The antibody Fv in this study covered a largely basic surface of a YafO family toxin, part of a type II toxin-antitoxin system from an unclassified Pseudomonas. The site took in an arginine-bearing helix, the loop that followed it, and a neighboring cluster of histidines around a lysine.

Target sequence: MQVDVHPDLESALGSDKATFVTRFCDWKKGDEFGSYFFGKNGGYRTPTLDFPQSQLMHVHLVPLHDVKQLGIWNRLSDRRSRKTSNRVLIYAERSSTQYLLIDILEEADDPHTIANMTTQEDKDMMYAYAAIANCYIESGDILIID

Starting Fv: VH: EVQLVQSGPELKKPGASVKVSCKASGYTSTDPYTNWVRQAPGQGLEWMGWIDVYEGDFTYADDFKGRFVFSLDTSVSTAYLQISSLKAEDTAVYYCERGDDLDNWGQGTLVTVSS VL: DIQVTQSPSSLSASVGDRVTITCITSTDIYNNLNWYQQKPGKVPKLLISGASILEPGVPSRFSGSGSGTDFTLTISSLQPEDVATYYCLQGYRGLYTFGQGTKVEIK

Predicted structure:
Amino acid sequence: MQVDVHPDLESALGSDKATFVTRFCDWKKGDEFGSYFFGKNGGYRTPTLDFPQSQLMHVHLVPLHDVKQLGIWNRLSDRRSRKTSNRVLIYAERSSTQYLLIDILEEADDPHTIANMTTQEDKDMMYAYAAIANCYIESGDILIID
Amino acid sequence: EVQLVQSGPELKKPGASVKVSCKASGYTSTDPYTNWVRQAPGQGLEWMGWIDVYEGDFTYADDFKGRFVFSLDTSVSTAYLQISSLKAEDTAVYYCERGDDLDNWGQGTLVTVSS
Amino acid sequence: DIQVTQSPSSLSASVGDRVTITCITSTDIYNNLNWYQQKPGKVPKLLISGASILEPGVPSRFSGSGSGTDFTLTISSLQPEDVATYYCLQGYRGLYTFGQGTKVEIK
């Protein structure tokens, strides 16, 4: 399994990158609902990608700062239920064995409001993620946006 | 605490359509799902599916794939259930629900389908 | 969809009796089973979550047990206000199935 990390996300993760990539690999190889670190997974309906069989992907991450949400996450993880949070990994799937981790939107970023694309700033951010995903799916190249 | 207020009762003829609304008020930042539950008169509860009110994705239970459509208007914090090609057996109370344990219910909307 | 078989469909018991209601699932759902009470004309009320966790404000005569595929709701001493229909709900992997319900009446 090949998991690439966008340079901007790599910088943000720092020394945590290797552990995060290992956990992502274990999650993709294992039972989706058995992972403590990853929850609800899916594709965004908007923005759409250039490839009709592909979507810009996201997965909810274990909360870091919201103690109440963490308590709910722990209960749902124990029950093998679908866990949700306000902390999200944005990623691209080129194949079942090749992924690009694009960005993490933290609790303070309000990732669900960003994904609604109601402001121009939110739209610009989501379309930038879509451009990175399209490039990776097409060629395996990692688009860097200055 | 989220409060859920549903639209009023509907009387329809077979073949018509109906749209039930479920308006949420209060704070629900961590639980994104509006569930829909049907209860025909004198019958049990049936989970119909959910819609994620932030992300807009949805799941229908197997028996509700077809004439039943979930939708959203996020500008007014409202989820909708639309039923097309109504049949007499669609006569039921339709509940919306929010909460990770299905513990926060709307008051229900009676839909009656009669010729 | 996961099948849920709830039994009995109805029962009649005297005040003070122990009442047992069961739900059996078609696959292992771990502890992801809730119990609800619905009185006529009312919305369902959550009694037990996670198979065995008693919800705040629910009388201690209610208890839940089980895991995997076999689950039980027990009312240790039936009271007149417990006349209702009871439902289990499985929620494994974020998909839900209600049991058919058990109508509980006083003799």
């Amino acid at each position: 399994m090949q998991v690439d990390v966008h340079p901007d996300l790599e910088s943000a993760l720092g020394s945590d990158k290797a552990t995060f990539v290992t956990r992502f690999c274990d999650w993709k190889k294992g039972d989706e609902f058995g992972s403590y670190f990853f929850g609800k997974n899916g594709g965004y309906r908007t923005p759409t990608l250039d490839f009709p069989q592909s979507q810009l992907m996201h997965v909810h991450l274990v909360p870091l700062h919201d103690v109440k949400q963490l308590g709910i996450w722990n209960r749902l993880s124990d029950r093998r239920s679908r866990k949700t949070s306000n902390r999200v990994l944005i990623y691209a799937e080129r194949s079942s064995t090749q992924y690009l981790l694009i960005d993490i939107l933290e609790e303070a970023d309000d990732p669900h409001t960003i994904a609604n694309m109601t402001t121009q700033e939110d739209k610009d951010m989501m379309y930038a993620y879509a451009a990175i995903a399209n490039c990776y799916i097409e060629s395996g190249d990692i688009l860097i946006i200055d | 605490e989220v409060q859920l207020v549903q639209s009023g009762p509907e009387l329809k003829k077979p073949g018509a359509s109906v749209k039930v609304s479920c308006k949420a008020s209060g704070y629900t930042s961590t639980d994104p799902y509006t569930n829909w539950v049907r209860q025909a008169p004198g019958q049990g509860l049936e989970w119909m599916g959910w819609i994620d009110v932030y992300e807009g994705d949805f799941t229908y239970a197997d028996d509700f794939k077809g004439r039943f459509v979930f939708s959203l208007d996020t500008s007014v914090s409202t989820a909708y259930l639309q039923i097309s090609s109504l049949k007499a057996e669609d006569t039921a109370v339709y509940y919306c629900e929010r909460g990770d344990d299905l513990d926060n219910w709307g008051q229900g909307t009676l839909v009656t389908v009669s010729s | 969809d996961i099948q849920v078989t709830q039994s009995p469909s109805s029962l009649s018991a005297s005040v003070g009796d122990r009442v047992t209601i069961t739900c059996i699932t078609s696959t292992d759902i771990y502890n992801n089973l809730n119990w609800y009470q619905q009185k006529p004309g009312k919305v369902p009320k959550l009694l037990i979550s996670g198979a065995s966790i008693l919800e705040p404000g629910v009388p201690s005569r209610f208890s839940g047990s089980g895991s995997g595929t076999d689950f039980t709701l027990t009312i240790s001493s039936l009271q007149p206000e417990d006349v209702a229909t009871y439902y289990c709900l499985q929620g494994y992997r974020g998909l839900y199935t209600f049991g058919q319900g058990t109508k509980v009446e006083i003799k």

All structures and binding outcomes described here were computed, not measured. Residues are numbered sequentially along each chain, without a standard antibody scheme.

In the starting model, acidic residues of CDR-H2 paired with target K40, those of CDR-H3 met target R75 and R79, and light-chain tyrosines lay against target R80. Each trial made one edit to the incumbent, the best design up to that point.

## Trial 1: light Y92W

Light Y92, in CDR-L3, rested against target R80. Following Y92W, predicted binding was greatly reduced. The tryptophan still met R80, but neighboring light R93 lost its backbone hydrogen bond to that same arginine. Fitting the larger ring may have displaced the loop.

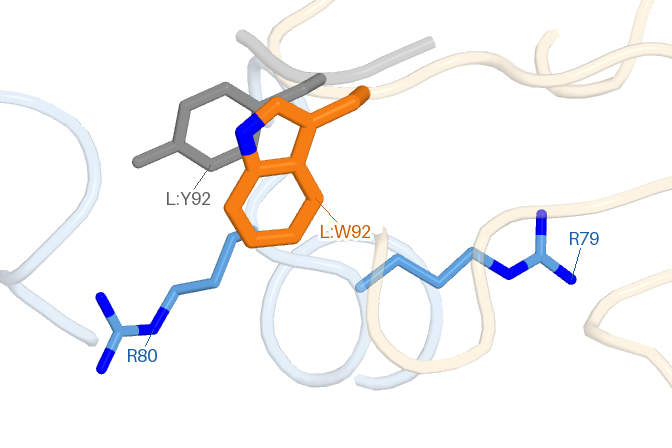
Light Y92W near target R79 and R80, with the old side chain gray, the new one orange and target residues blue. Dashes in these pictures mark polar contacts in a single prediction; a bond that most other predictions lack is treated as absent in the text.

## Trial 2: heavy D31Y

Heavy D31, in CDR-H1, had no consistent contact with the target. D31Y was predicted to be favorable, and the variant became the incumbent. The tyrosine lay against target L76, while heavy D100 gained a contact with target I72. An aromatic ring probably suited this nonpolar patch of the helix better than a short, charged side chain.

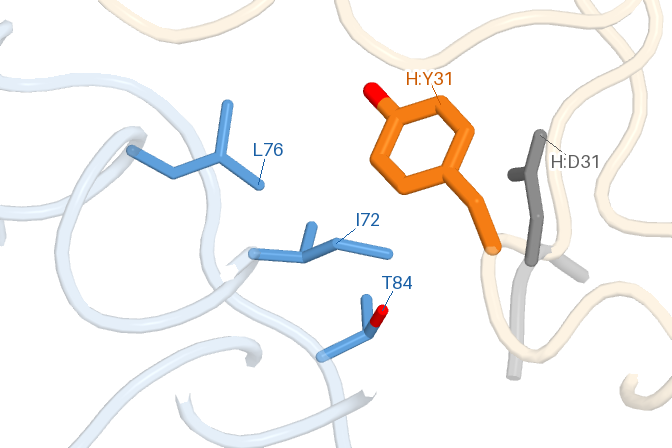
Heavy D31Y with target I72, L76 and T84.

## Trial 3: heavy P32T

Heavy P32, next along CDR-H1, sat against target T84. The P32T variant's affinity was estimated to be far lower than the incumbent's. The threonine found no steady partner, and heavy Y31 left target L76 for T84 and H112. Proline restricts the backbone, so it may have been holding the adjacent ring in place.

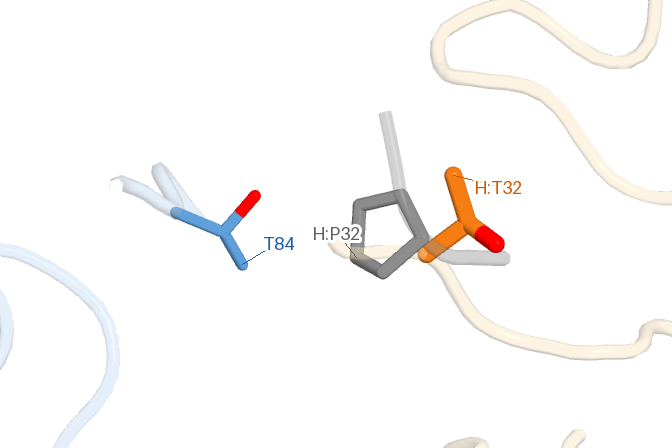
Heavy P32T with target T84.

## Trial 4: heavy T30N

Heavy T30, also in CDR-H1, had contacted target Q69 in the starting model. When T30N was introduced, the modelled complex was about as tight as before, and the incumbent stayed. The asparagine only grazed target D66, Q69, T84 and N86, suggesting that neither small polar residue contributed much here.

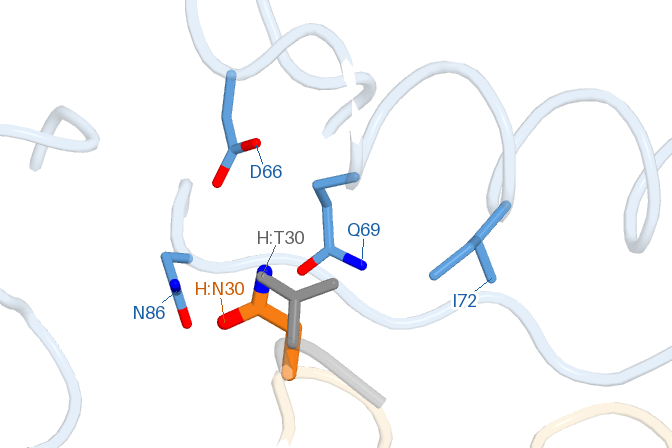
Heavy T30N with target D66, Q69, I72 and N86.

## Trial 5: heavy Y31F

Y31F removed the hydroxyl from heavy Y31, whose ring lay on target L76. The predicted interface was about as good as the incumbent's, so tyrosine was retained. Phenylalanine kept the L76 contact, which suggested that the ring supplied most of the benefit.

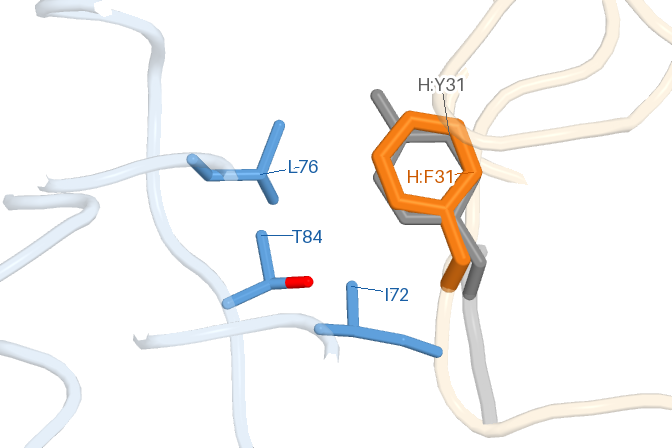
Heavy Y31F with target I72, L76 and T84.

## Trial 6: light S49E

Light S49, a framework residue, formed a hydrogen bond with target R79. Following S49E, computed binding was essentially unaltered, and the edit was not kept. A salt bridge to R79 replaced the hydrogen bond. The cost of stripping water from a carboxylate may have offset the added attraction.

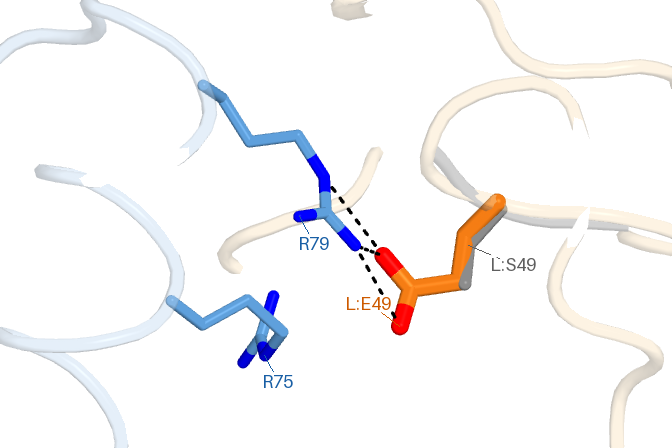
Light S49E with target R75 and R79.

## Trial 7: light I53Y

Light I53, in CDR-L2, only brushed target R79. The prediction for I53Y was unfavorable. The tyrosine made no lasting contact, and the loss of so faint an interaction did not clearly explain the decline.

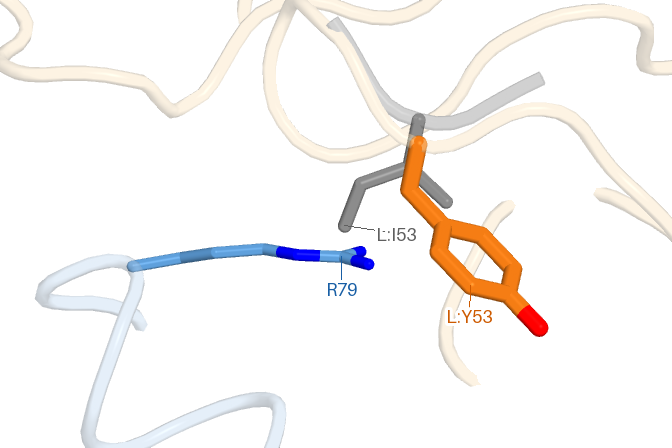
Light I53Y with target R79.

## Trial 8: heavy D52W

Heavy D52, in CDR-H2, formed a salt bridge with target K40. The estimated affinity of the D52W variant fell below the incumbent's. Tryptophan pressed against target K40, H60, T84 and H112, and other contacts appeared nearby. However, the original salt bridge was gone, heavy E55 lost its bonds to target K40 and H58, and heavy P32 left target T84. The extra packing apparently could not repay the damage to this polar network.

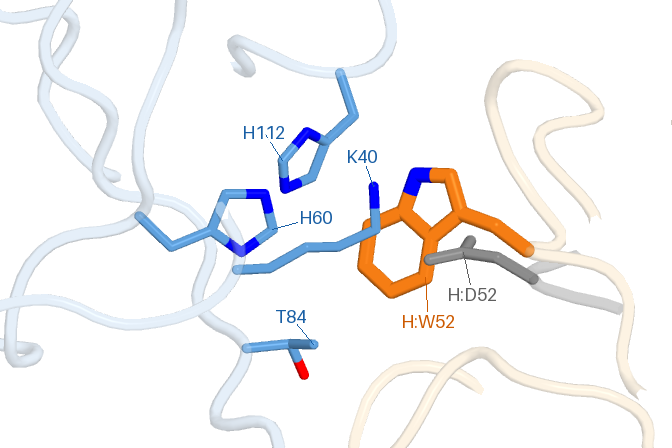
Heavy D52W with target K40, H60, T84 and H112.

## Trial 9: light G91E

Light G91, in CDR-L3, made glancing contact with target S81. With G91E introduced, the modelled complex was much weaker. The glutamate formed a salt bridge with target R79, but light S49 lost its hydrogen bond to that residue. The backbone bond from light R93 to target R80 gave way to one with S81, and heavy Y31 left target L76. Making room for a side chain probably shifted the wider interface.

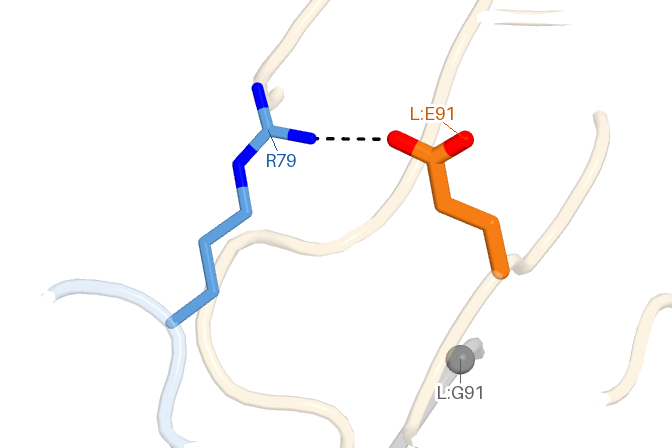
Light G91E with target R79.

## Trial 10: heavy P32S

P32S put a small polar residue in place of the heavy-chain proline that met target T84. Following this edit, predicted binding dropped sharply. Serine had no stable contact, and heavy Y31 again lost target L76. Since serine is unbranched, threonine's branching was unlikely to be the whole explanation for the earlier loss.

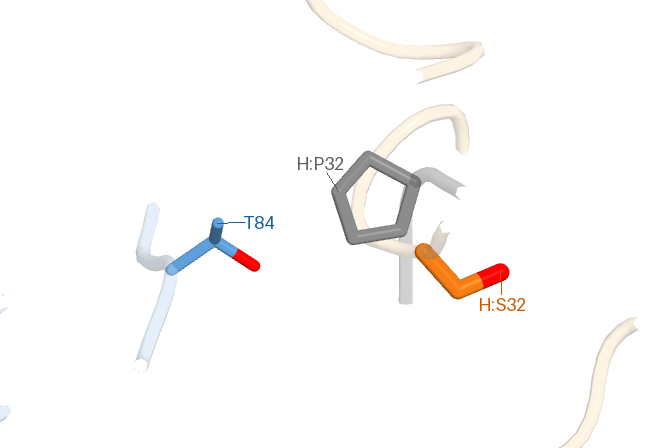
Heavy P32S with target T84.

## Trial 11: light Y30N

Light Y30, in CDR-L1, lay along target R80. Y30N was computed to be unfavorable for binding. The asparagine scarcely reached target D78 and R80. An aromatic ring offers arginine a broad, flat surface, which the short amide probably could not replace.

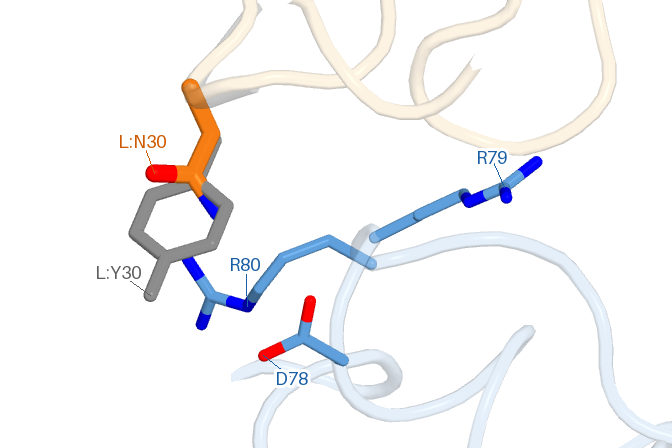
Light Y30N with target D78, R79 and R80.

## Trial 12: heavy P32Y

P32Y exchanged heavy P32, still against target T84, for a large aromatic residue. This variant's affinity was estimated to be far below the incumbent's. The new tyrosine made no steady contact, heavy Y31 moved from target L76 to K40, H60 and T84, and heavy D100 lost its salt bridge with target R75. Small and large replacements had now all dislodged heavy Y31, pointing to a role for proline in shaping the loop.

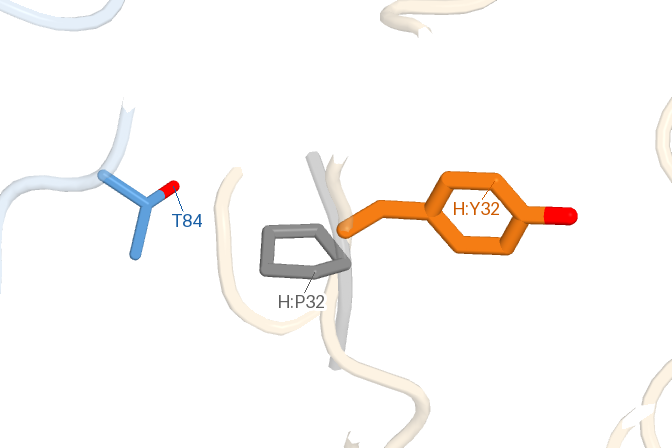
Heavy P32Y with target T84.

## Trial 13: heavy Y54N

Heavy Y54, in CDR-H2, only skimmed target N116. When Y54N was introduced, the predicted complex was tighter, and this variant became the incumbent. The asparagine settled against target H112, although heavy E55 gave up its hydrogen bond to that histidine. The smaller side chain may have fitted this polar corner better than a bulky ring that made little contact.

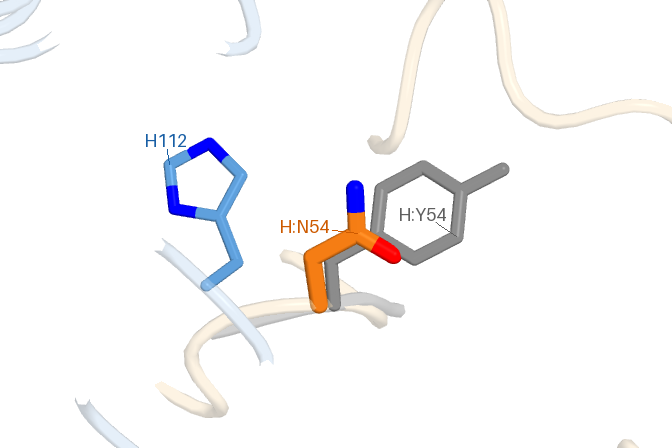
Heavy Y54N with target H112.

## Trial 14: light G94L

Light G94, in CDR-L3, lightly touched target S81 and R82. The G94L interface was predicted to be worse than the new incumbent's. Leucine lay against target R82, but heavy Y33 and W50 both lost that arginine, and heavy Y31 slid from target L76 to I72. The leucine seemed to gain its contact at the expense of better ones.

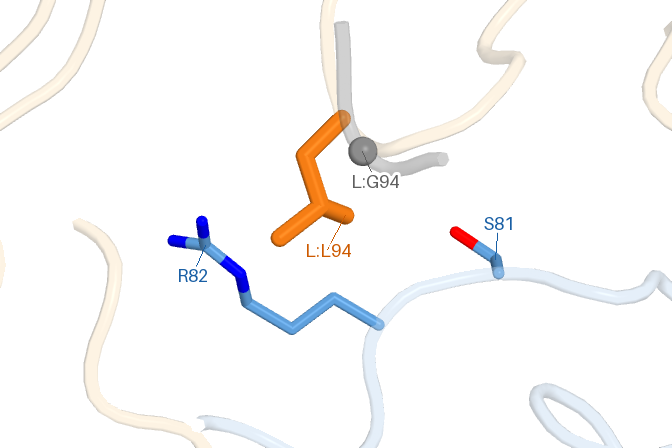
Light G94L with target S81 and R82.

## Trial 15: heavy Y31N

In the incumbent, heavy Y31 rested on target L76 and also formed a hydrogen bond with the backbone of target R82. Following Y31N, predicted binding was reduced. Asparagine held neither contact. Like the original aspartate, it was probably too short and polar to cover the leucine that both aromatic residues had reached.

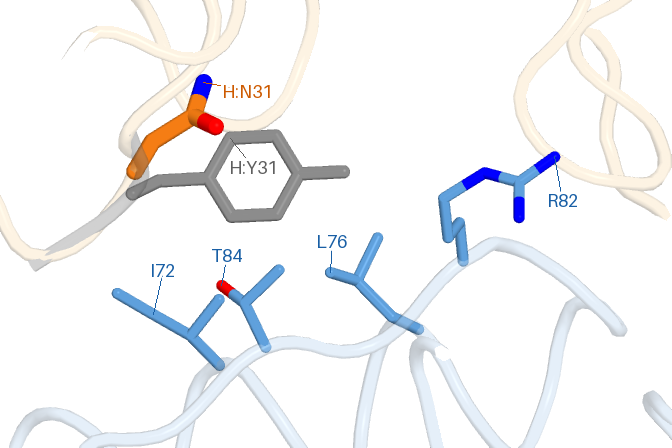
Heavy Y31N with target I72, L76, R82 and T84.

## The resulting design

The best design carried heavy D31Y + Y54N with an unchanged light chain. It was predicted to bind far better than the starting Fv, and its interface was modelled with confidence.

Final Fv: VH: EVQLVQSGPELKKPGASVKVSCKASGYTSTYPYTNWVRQAPGQGLEWMGWIDVNEGDFTYADDFKGRFVFSLDTSVSTAYLQISSLKAEDTAVYYCERGDDLDNWGQGTLVTVSS VL: DIQVTQSPSSLSASVGDRVTITCITSTDIYNNLNWYQQKPGKVPKLLISGASILEPGVPSRFSGSGSGTDFTLTISSLQPEDVATYYCLQGYRGLYTFGQGTKVEIK

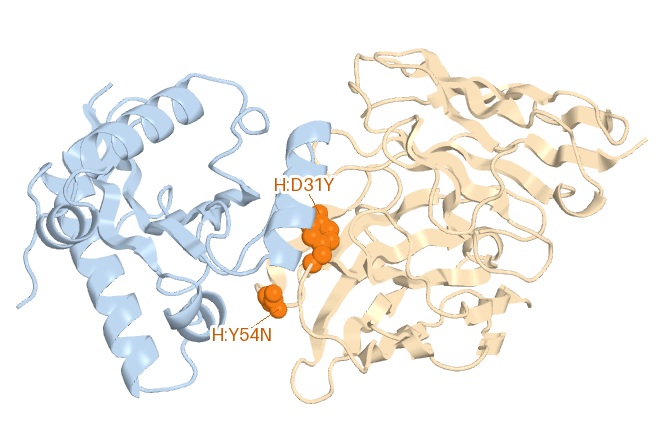
The whole final complex, with the target pale blue, the Fv pale orange and the side chains changed by heavy D31Y + Y54N as orange spheres.

In the heavy chain, the predictions favored tyrosine or phenylalanine at position 31 against target L76, proline at 32 against target T84, and asparagine over tyrosine at 54 beside target H112. Acidic side chains met the basic surface: heavy D52, E55 and D57 surrounded target K40, while heavy D100 and D101 paired with target R75 and R79. Of these acids, only D52 was tested.

The favored model also set aromatic rings against the target's loop arginines, with heavy Y33 and W50 on R82 and light Y30 and Y92 on R80. Light R93 added a backbone bond to target R80 and a salt bridge to target D31.

The predictions argued against replacing heavy P32, trading the charge of heavy D52 for bulk, shrinking the rings at heavy 31 or light 30, and enlarging light I53, G91, Y92 or G94. They did not reward a new salt bridge or extra packing that cost several established contacts. Both predicted gains came where the original side chain had made little or no contact with the target.